# Shaping a minibinder against a Sphingomonas PqqD family protein

Our target is a PqqD family protein, or possibly one domain of it, from an unclassified Sphingomonas.

Target sequence: MTITDDMMISQTGNALSTEIDGEAVLIGLETGRYFGLDSIGTEIWRRIEQPCRLDRLCTDLAEAFEGDPAMITAETRAFLALLVERDLARAA

The site combines a set of strands, carrying the target's L16, I27, Y34 and F35, with a neighbouring helical surface that includes its E75, F79 and L82.

We begin with this 92-residue minibinder: NESNEIDEVLGKYFREVRNPTRKHIKDVIKILVNALKEFKKESNDEKEIKAYKKKLKRLFKKFLEKYKDNFSDEEIEEFFKELDEEFEKILQ

Each design makes substitutions in the current lead, the best sequence so far, and is compared with it. All structures and effects on binding come from computer modelling, not from measurement.

## Y13→G

Replacing this loop tyrosine with glycine is expected to enhance affinity. The tyrosine lies against target D38, I40, G41, I44 and F79 and hydrogen-bonds to target E75. Glycine keeps only the backbone hydrogen bond to D38, so contacts alone do not explain the gain; perhaps a more flexible loop settles better. This becomes the current lead.

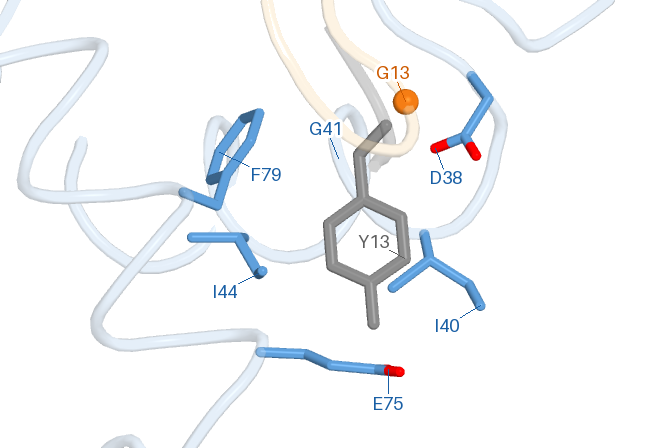
Y13→G beside target D38, E75 and F79, with the old side chain gray, the new one orange and target residues blue. Here and below, any dashes link polar atoms that lie close in one sampled model; the discussion ignores those that don't recur across predictions.

## E16→Q/L56→V

With these substitutions, in the second strand and third helix, predicted affinity is much lower. Glutamine still rests against target R33 and F35 but, being neutral, loses the salt bridge to R33. Binder L56 only grazes target L16, and valine makes no steady contact. The lost charge is a plausible cause, though the pair is not separated.

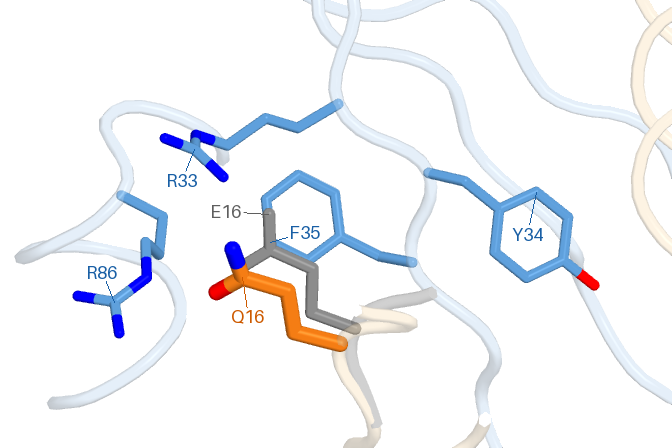
E16→Q with target R33, Y34, F35 and R86.

## K30→H

Histidine here in the second helix is expected to reduce affinity sharply. Lysine lies along target I20, whereas histidine merely brushes target T18. Lysine's long, flexible carbon chain probably covers the isoleucine in a way a short ring cannot.

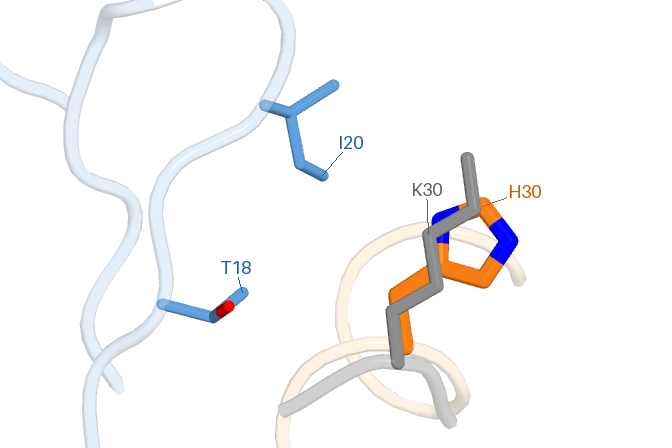
K30→H with target T18 and I20.

## L10→R

Arginine in the first strand leaves predicted affinity about the same. Leucine's contacts with target F35 and R86 give way to a glancing touch on target E75, and binder K12 loses its salt bridge to E75. These contacts appear dispensable, but with no gain we keep leucine.

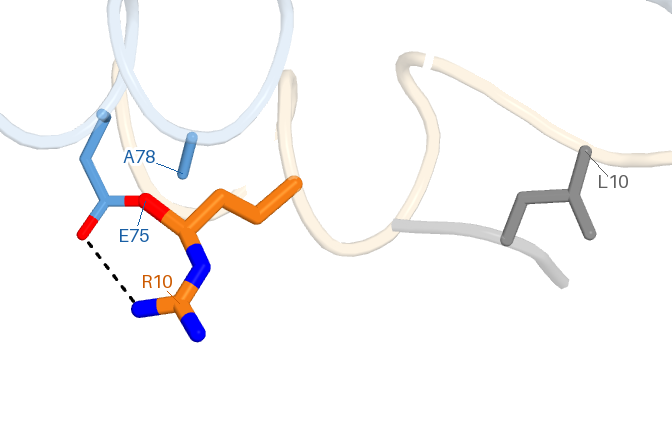
L10→R near target E75 and A78, with the old binder laid onto the new pose.

## S3→Y/F14→M

Predicted affinity is higher with this pair. Position 3, in the first helix, has no steady target contact either way. In the second strand, methionine keeps phenylalanine's contacts with target F35, L37, F79, L82 and L83, while giving up R86 and L88. A flexible nonpolar chain may fit this hydrophobic pocket more comfortably, but we cannot assign the credit. Both substitutions enter the current lead.

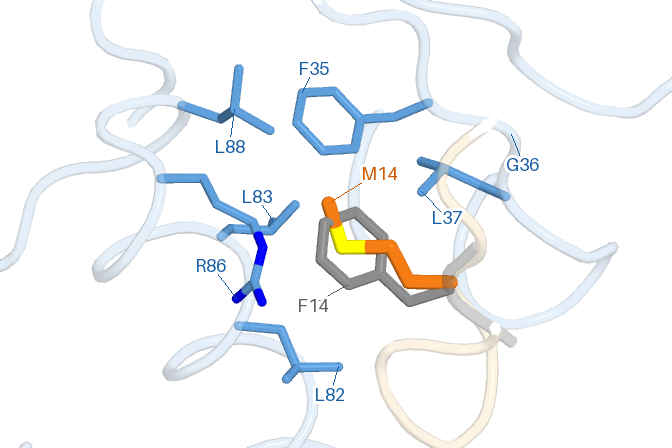
F14→M among target F35, L37, L82, L83, R86 and L88.

## I31→F

This substitution in the second helix is expected to reduce affinity greatly. Isoleucine nestles against target L16, S17, T18, V25, L26 and I27; phenylalanine no longer reaches V25 or L26. Binder D27 also loses its hydrogen bond to target Y34, and binder K30 leaves target I20, despite a new salt bridge from binder K62 to target E30. The ring seems too bulky to let the helix sit properly.

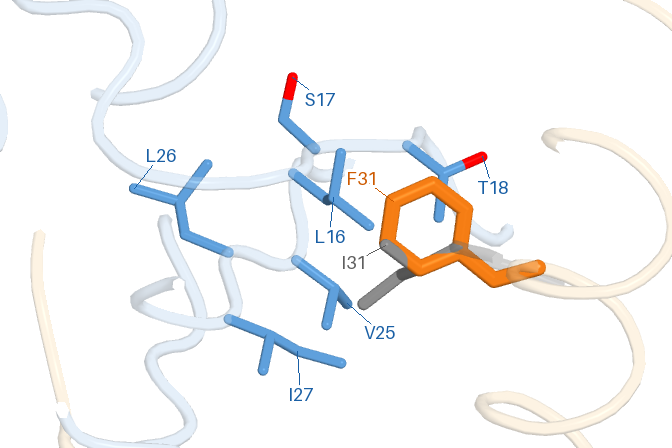
I31→F against target L16, T18, V25, L26 and I27.

## G13→V/I31→F

Combining valine in the loop with that phenylalanine gives far lower predicted affinity. No reliable bound arrangement emerges, so we cannot read new contacts. Since I31→F is damaging alone, we learn little about valine.

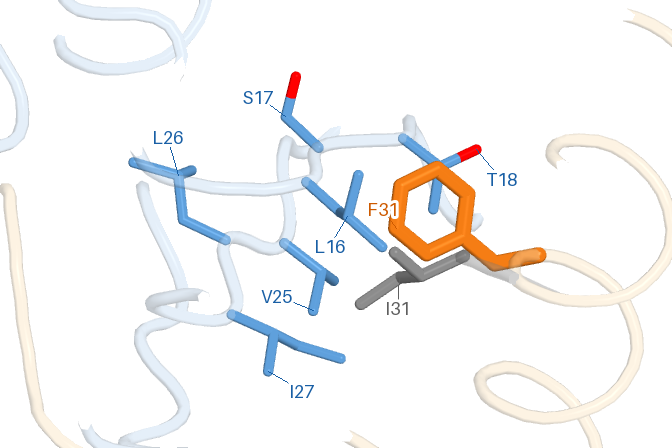
I31→F in the G13→V/I31→F design, with target L16, V25 and I27.

## M14→T/A35→M

These substitutions are expected to reduce affinity severely, and the complex cannot be modelled with confidence. Threonine may underfill methionine's pocket, while methionine may crowd the spot where the second helix's small A35 meets target L16. Both explanations are tentative.

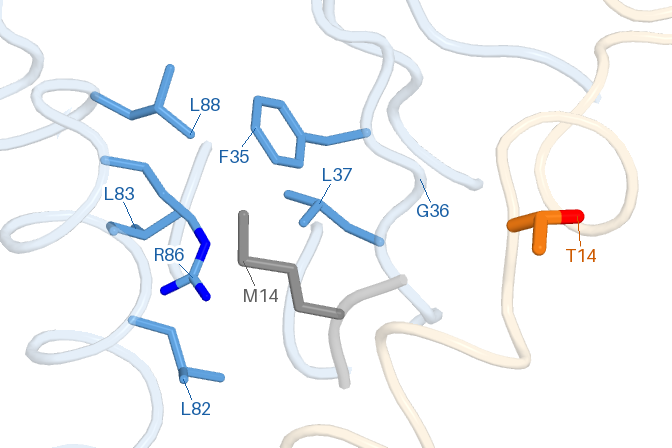
M14→T near target F35, L37, L82 and L83, with the variant laid onto the earlier design's pose.

## G13→A/A35→V

Enlarging both small residues leaves predicted affinity much lower. Alanine keeps the backbone bond to target D38 and adds contact with target F79, while valine still meets target L16. Binder K12, however, loses target E75. Either position may be short of room; the contacts do not settle which.

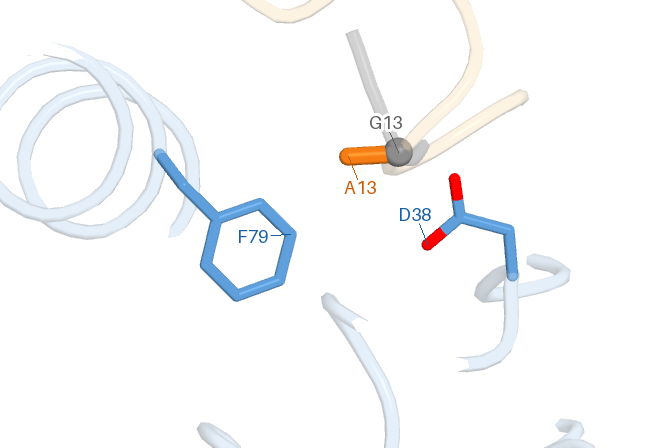
G13→A with target D38 and F79.

## E16→P/F63→D

Predicted affinity falls steeply with this pair. Proline loses the salt bridge and only skims target R33 and Y34. In the third helix, aspartate keeps contact with target I27 but loses phenylalanine's reach to target G32 and Y34. Proline generally disrupts strands, and a charge suits nonpolar packing poorly, so either could be responsible.

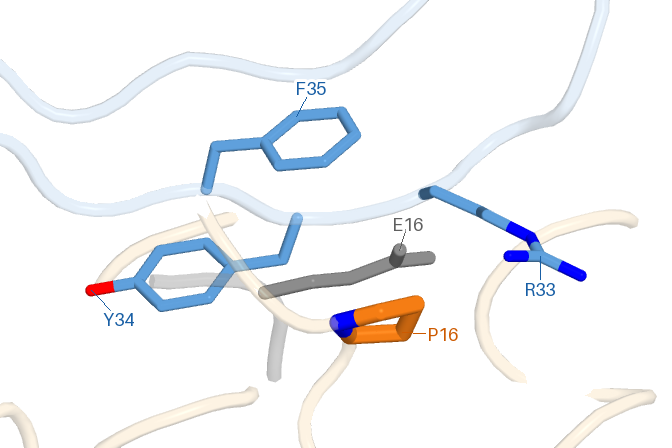
E16→P with target R33, Y34 and F35.

## M14→G/E16→Q

Together these second-strand substitutions are expected to reduce affinity. Glycine vacates the hydrophobic pocket, making only faint contact around target L37 and F79. Glutamine stays on target F35 and trades the R33 salt bridge for a hydrogen bond to target R86. The drop is smaller than for E16→Q/L56→V, which cautions us against blaming that earlier result entirely on charge.

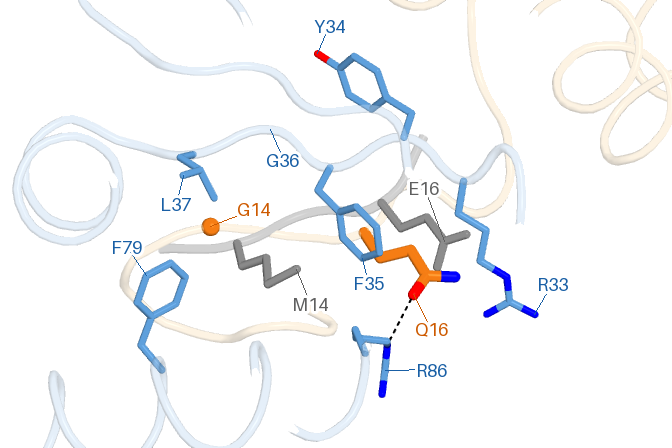
M14→G/E16→Q with target R33, F35, L37, F79 and R86.

## L10→I/V17→I

Predicted affinity is far lower after these conservative strand substitutions. Binder I10 shifts from target F35 to L82, keeping R86. Binder I17 retains its backbone bond to target Y34 and adds contact with F35. In the second helix, binder D27 stops packing against target Y34 and binder V28 leaves target I27. Extra bulk at 17 may nudge that helix, though these modest changes hardly explain so large a loss.

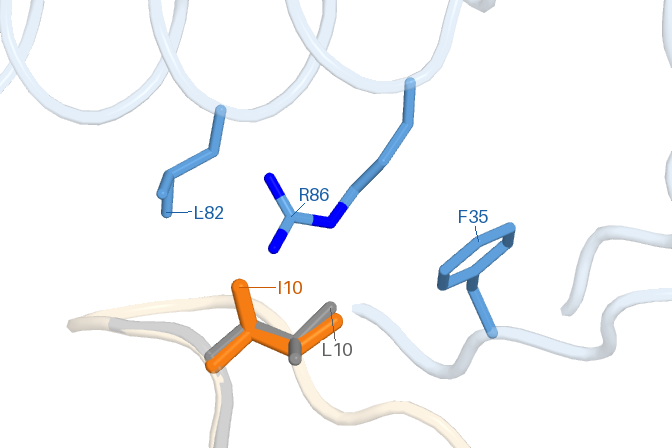
L10→I with target F35, L82 and R86.

## G11→M/M14→T

This design is expected to reduce affinity. In the first strand, glycine grazes target L82, and methionine finds no steady partner. Threonine at 14 keeps target F79 and L82 but loses F35, L37 and L83, and binder V17 loses its backbone bond to target Y34. Again, a short side chain seems a poor match for the pocket.

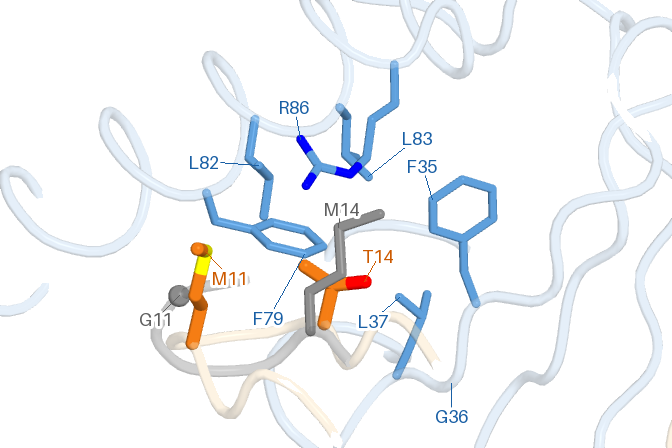
G11→M/M14→T with target F35, L37, F79, L82 and L83.

## K12→F

With phenylalanine at this loop position, predicted affinity is lower. The salt bridge to target E75 is exchanged for packing against target A78, F79 and L82. Since L10→R loses that bridge without a net cost, the trouble may lie partly in accommodating the ring.

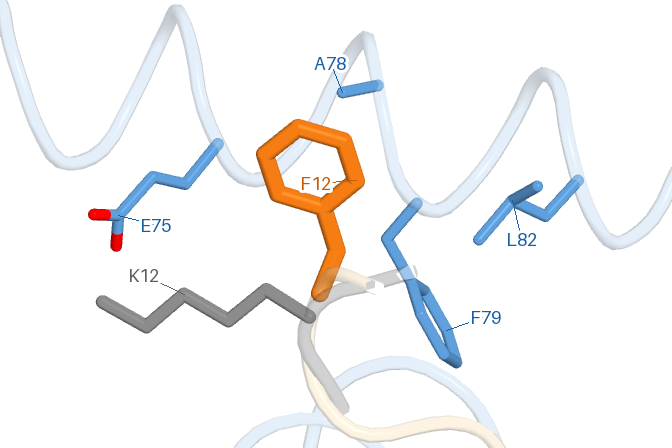
K12→F with target E75, A78, F79 and L82.

## R15→K/I31→N

This pair is expected to reduce affinity drastically, and it yields no trustworthy complex. In the lead, binder R15 pairs with target G36 through the second strand's backbone, which lysine could also do. Polar asparagine in isoleucine's largely nonpolar seat is the likelier culprit, though it is not tested alone.

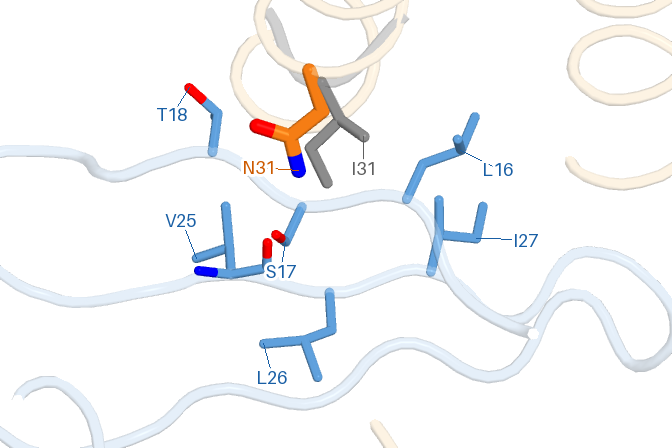
I31→N near target L16, V25 and I27, with the variant laid onto the earlier design's pose.

## E16→I/L59→F

Here predicted affinity is much lower. Isoleucine keeps target F35 but loses R33 altogether. In the third helix, phenylalanine retains leucine's contact with target L29 and adds target I27, while binder V28 loses that same isoleucine. Added nonpolar surface apparently does not make up for what is disturbed.

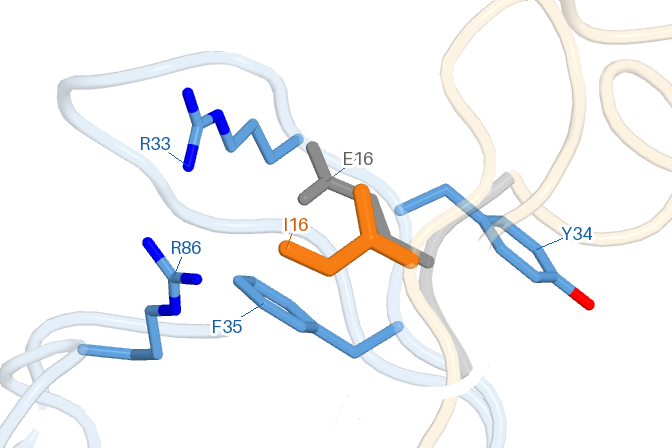
E16→I with target R33, Y34, F35 and R86.

## E16→L/A35→L

Leucine at both positions is expected to reduce affinity heavily. The binder's placement is too uncertain to interpret. Chemically, we remove the charge that pairs with target R33 and add bulk facing target L16, and either may matter.

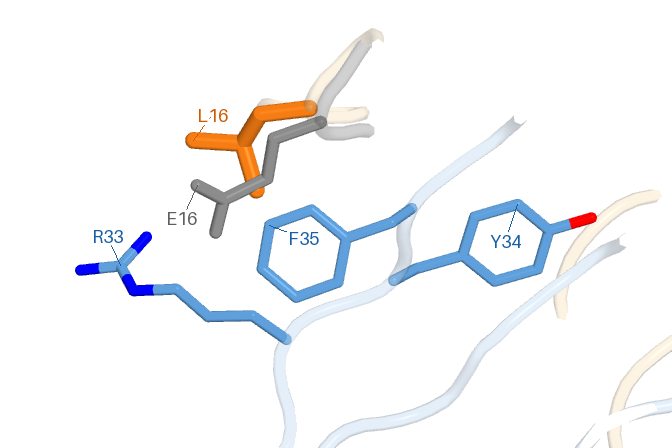
E16→L with target R33, Y34 and F35.

## D27→N/K55→Y

This pair is expected to enhance affinity. In the second helix, asparagine preserves aspartate's packing on target I20 and Y34 and its hydrogen bond to Y34. In the third, tyrosine lightly touches target L29, where lysine has no steady contact. Binder Y67 gains a hydrogen bond to the backbone of target G32, while binder F63 leaves target I27. A neutral amide may be easier to bury, or the third helix may sit better. Both substitutions join the current lead.

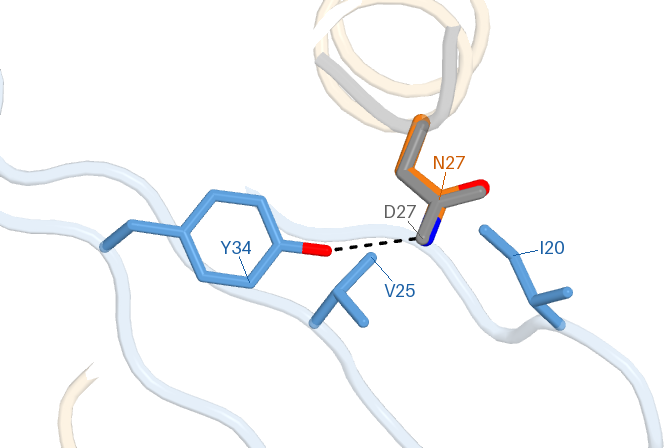
D27→N with target I20, V25 and Y34.

## G11→E/R15→Y

Predicted affinity is essentially unchanged by these strand substitutions. Glutamate gives up glycine's faint touch on target L82, and binder L10 loses target F35 and R86. Tyrosine keeps arginine's packing and backbone bond with target G36, suggesting that the backbone matters most at 15. The lead stays as it is.

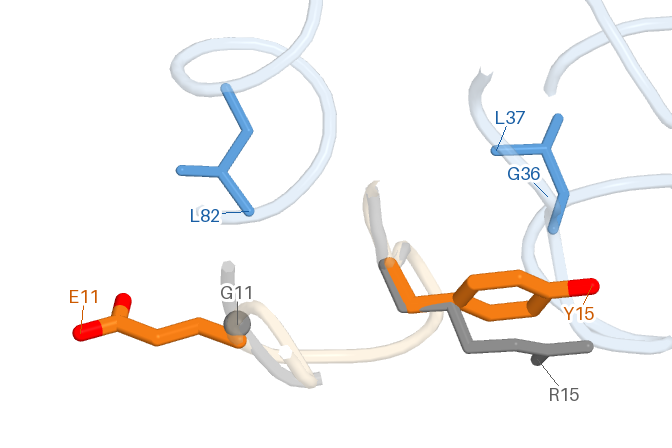
G11→E/R15→Y with target G36, L37 and L82.

## What this target wants from a binder

The best design carries S3→Y/Y13→G/F14→M/D27→N/K55→Y. Its interface is confidently modelled, and its predicted affinity is far higher than at the start.

Final sequence: NEYNEIDEVLGKGMREVRNPTRKHIKNVIKILVNALKEFKKESNDEKEIKAYKKYLKRLFKKFLEKYKDNFSDEEIEEFFKELDEEFEKILQ

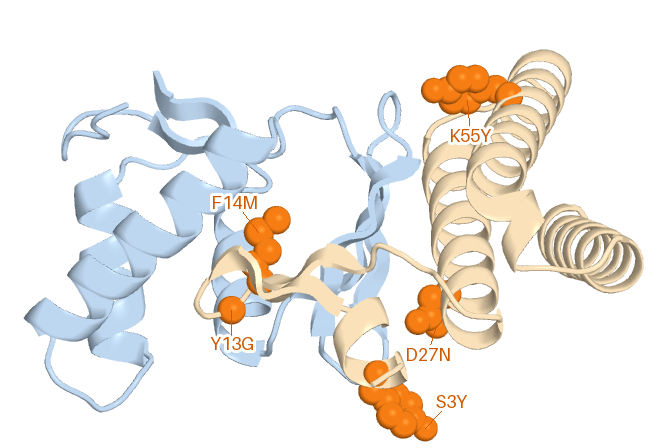
The final complex, with the target pale blue, the binder pale orange and side chains that differ from the start as orange spheres.

The predictions favor a binder whose positions 13, 15 and 17 form backbone hydrogen bonds with target D38, G36 and Y34. Along this stretch they prefer glycine at 13, a long nonpolar side chain such as methionine at 14, and glutamate at 16 facing target R33. Every design that shortens 14 to threonine or glycine, or replaces E16, fares worse, although each carries a second substitution.

On the binder's second helix, they favor isoleucine at 31 against target V25 and I27, lysine at 30 along target I20, and a hydrogen-bonding side chain at 27 for target Y34. Alanine at 35 and asparagine at 27 with tyrosine at 55 are also preferred, on evidence from paired substitutions.

Binder positions 10, 11 and 15 accept some quite different side chains. The clearest things to avoid are phenylalanine at 31 or 12 and histidine at 30. In these models, a close fit seems to count for more than added bulk or extra contacts.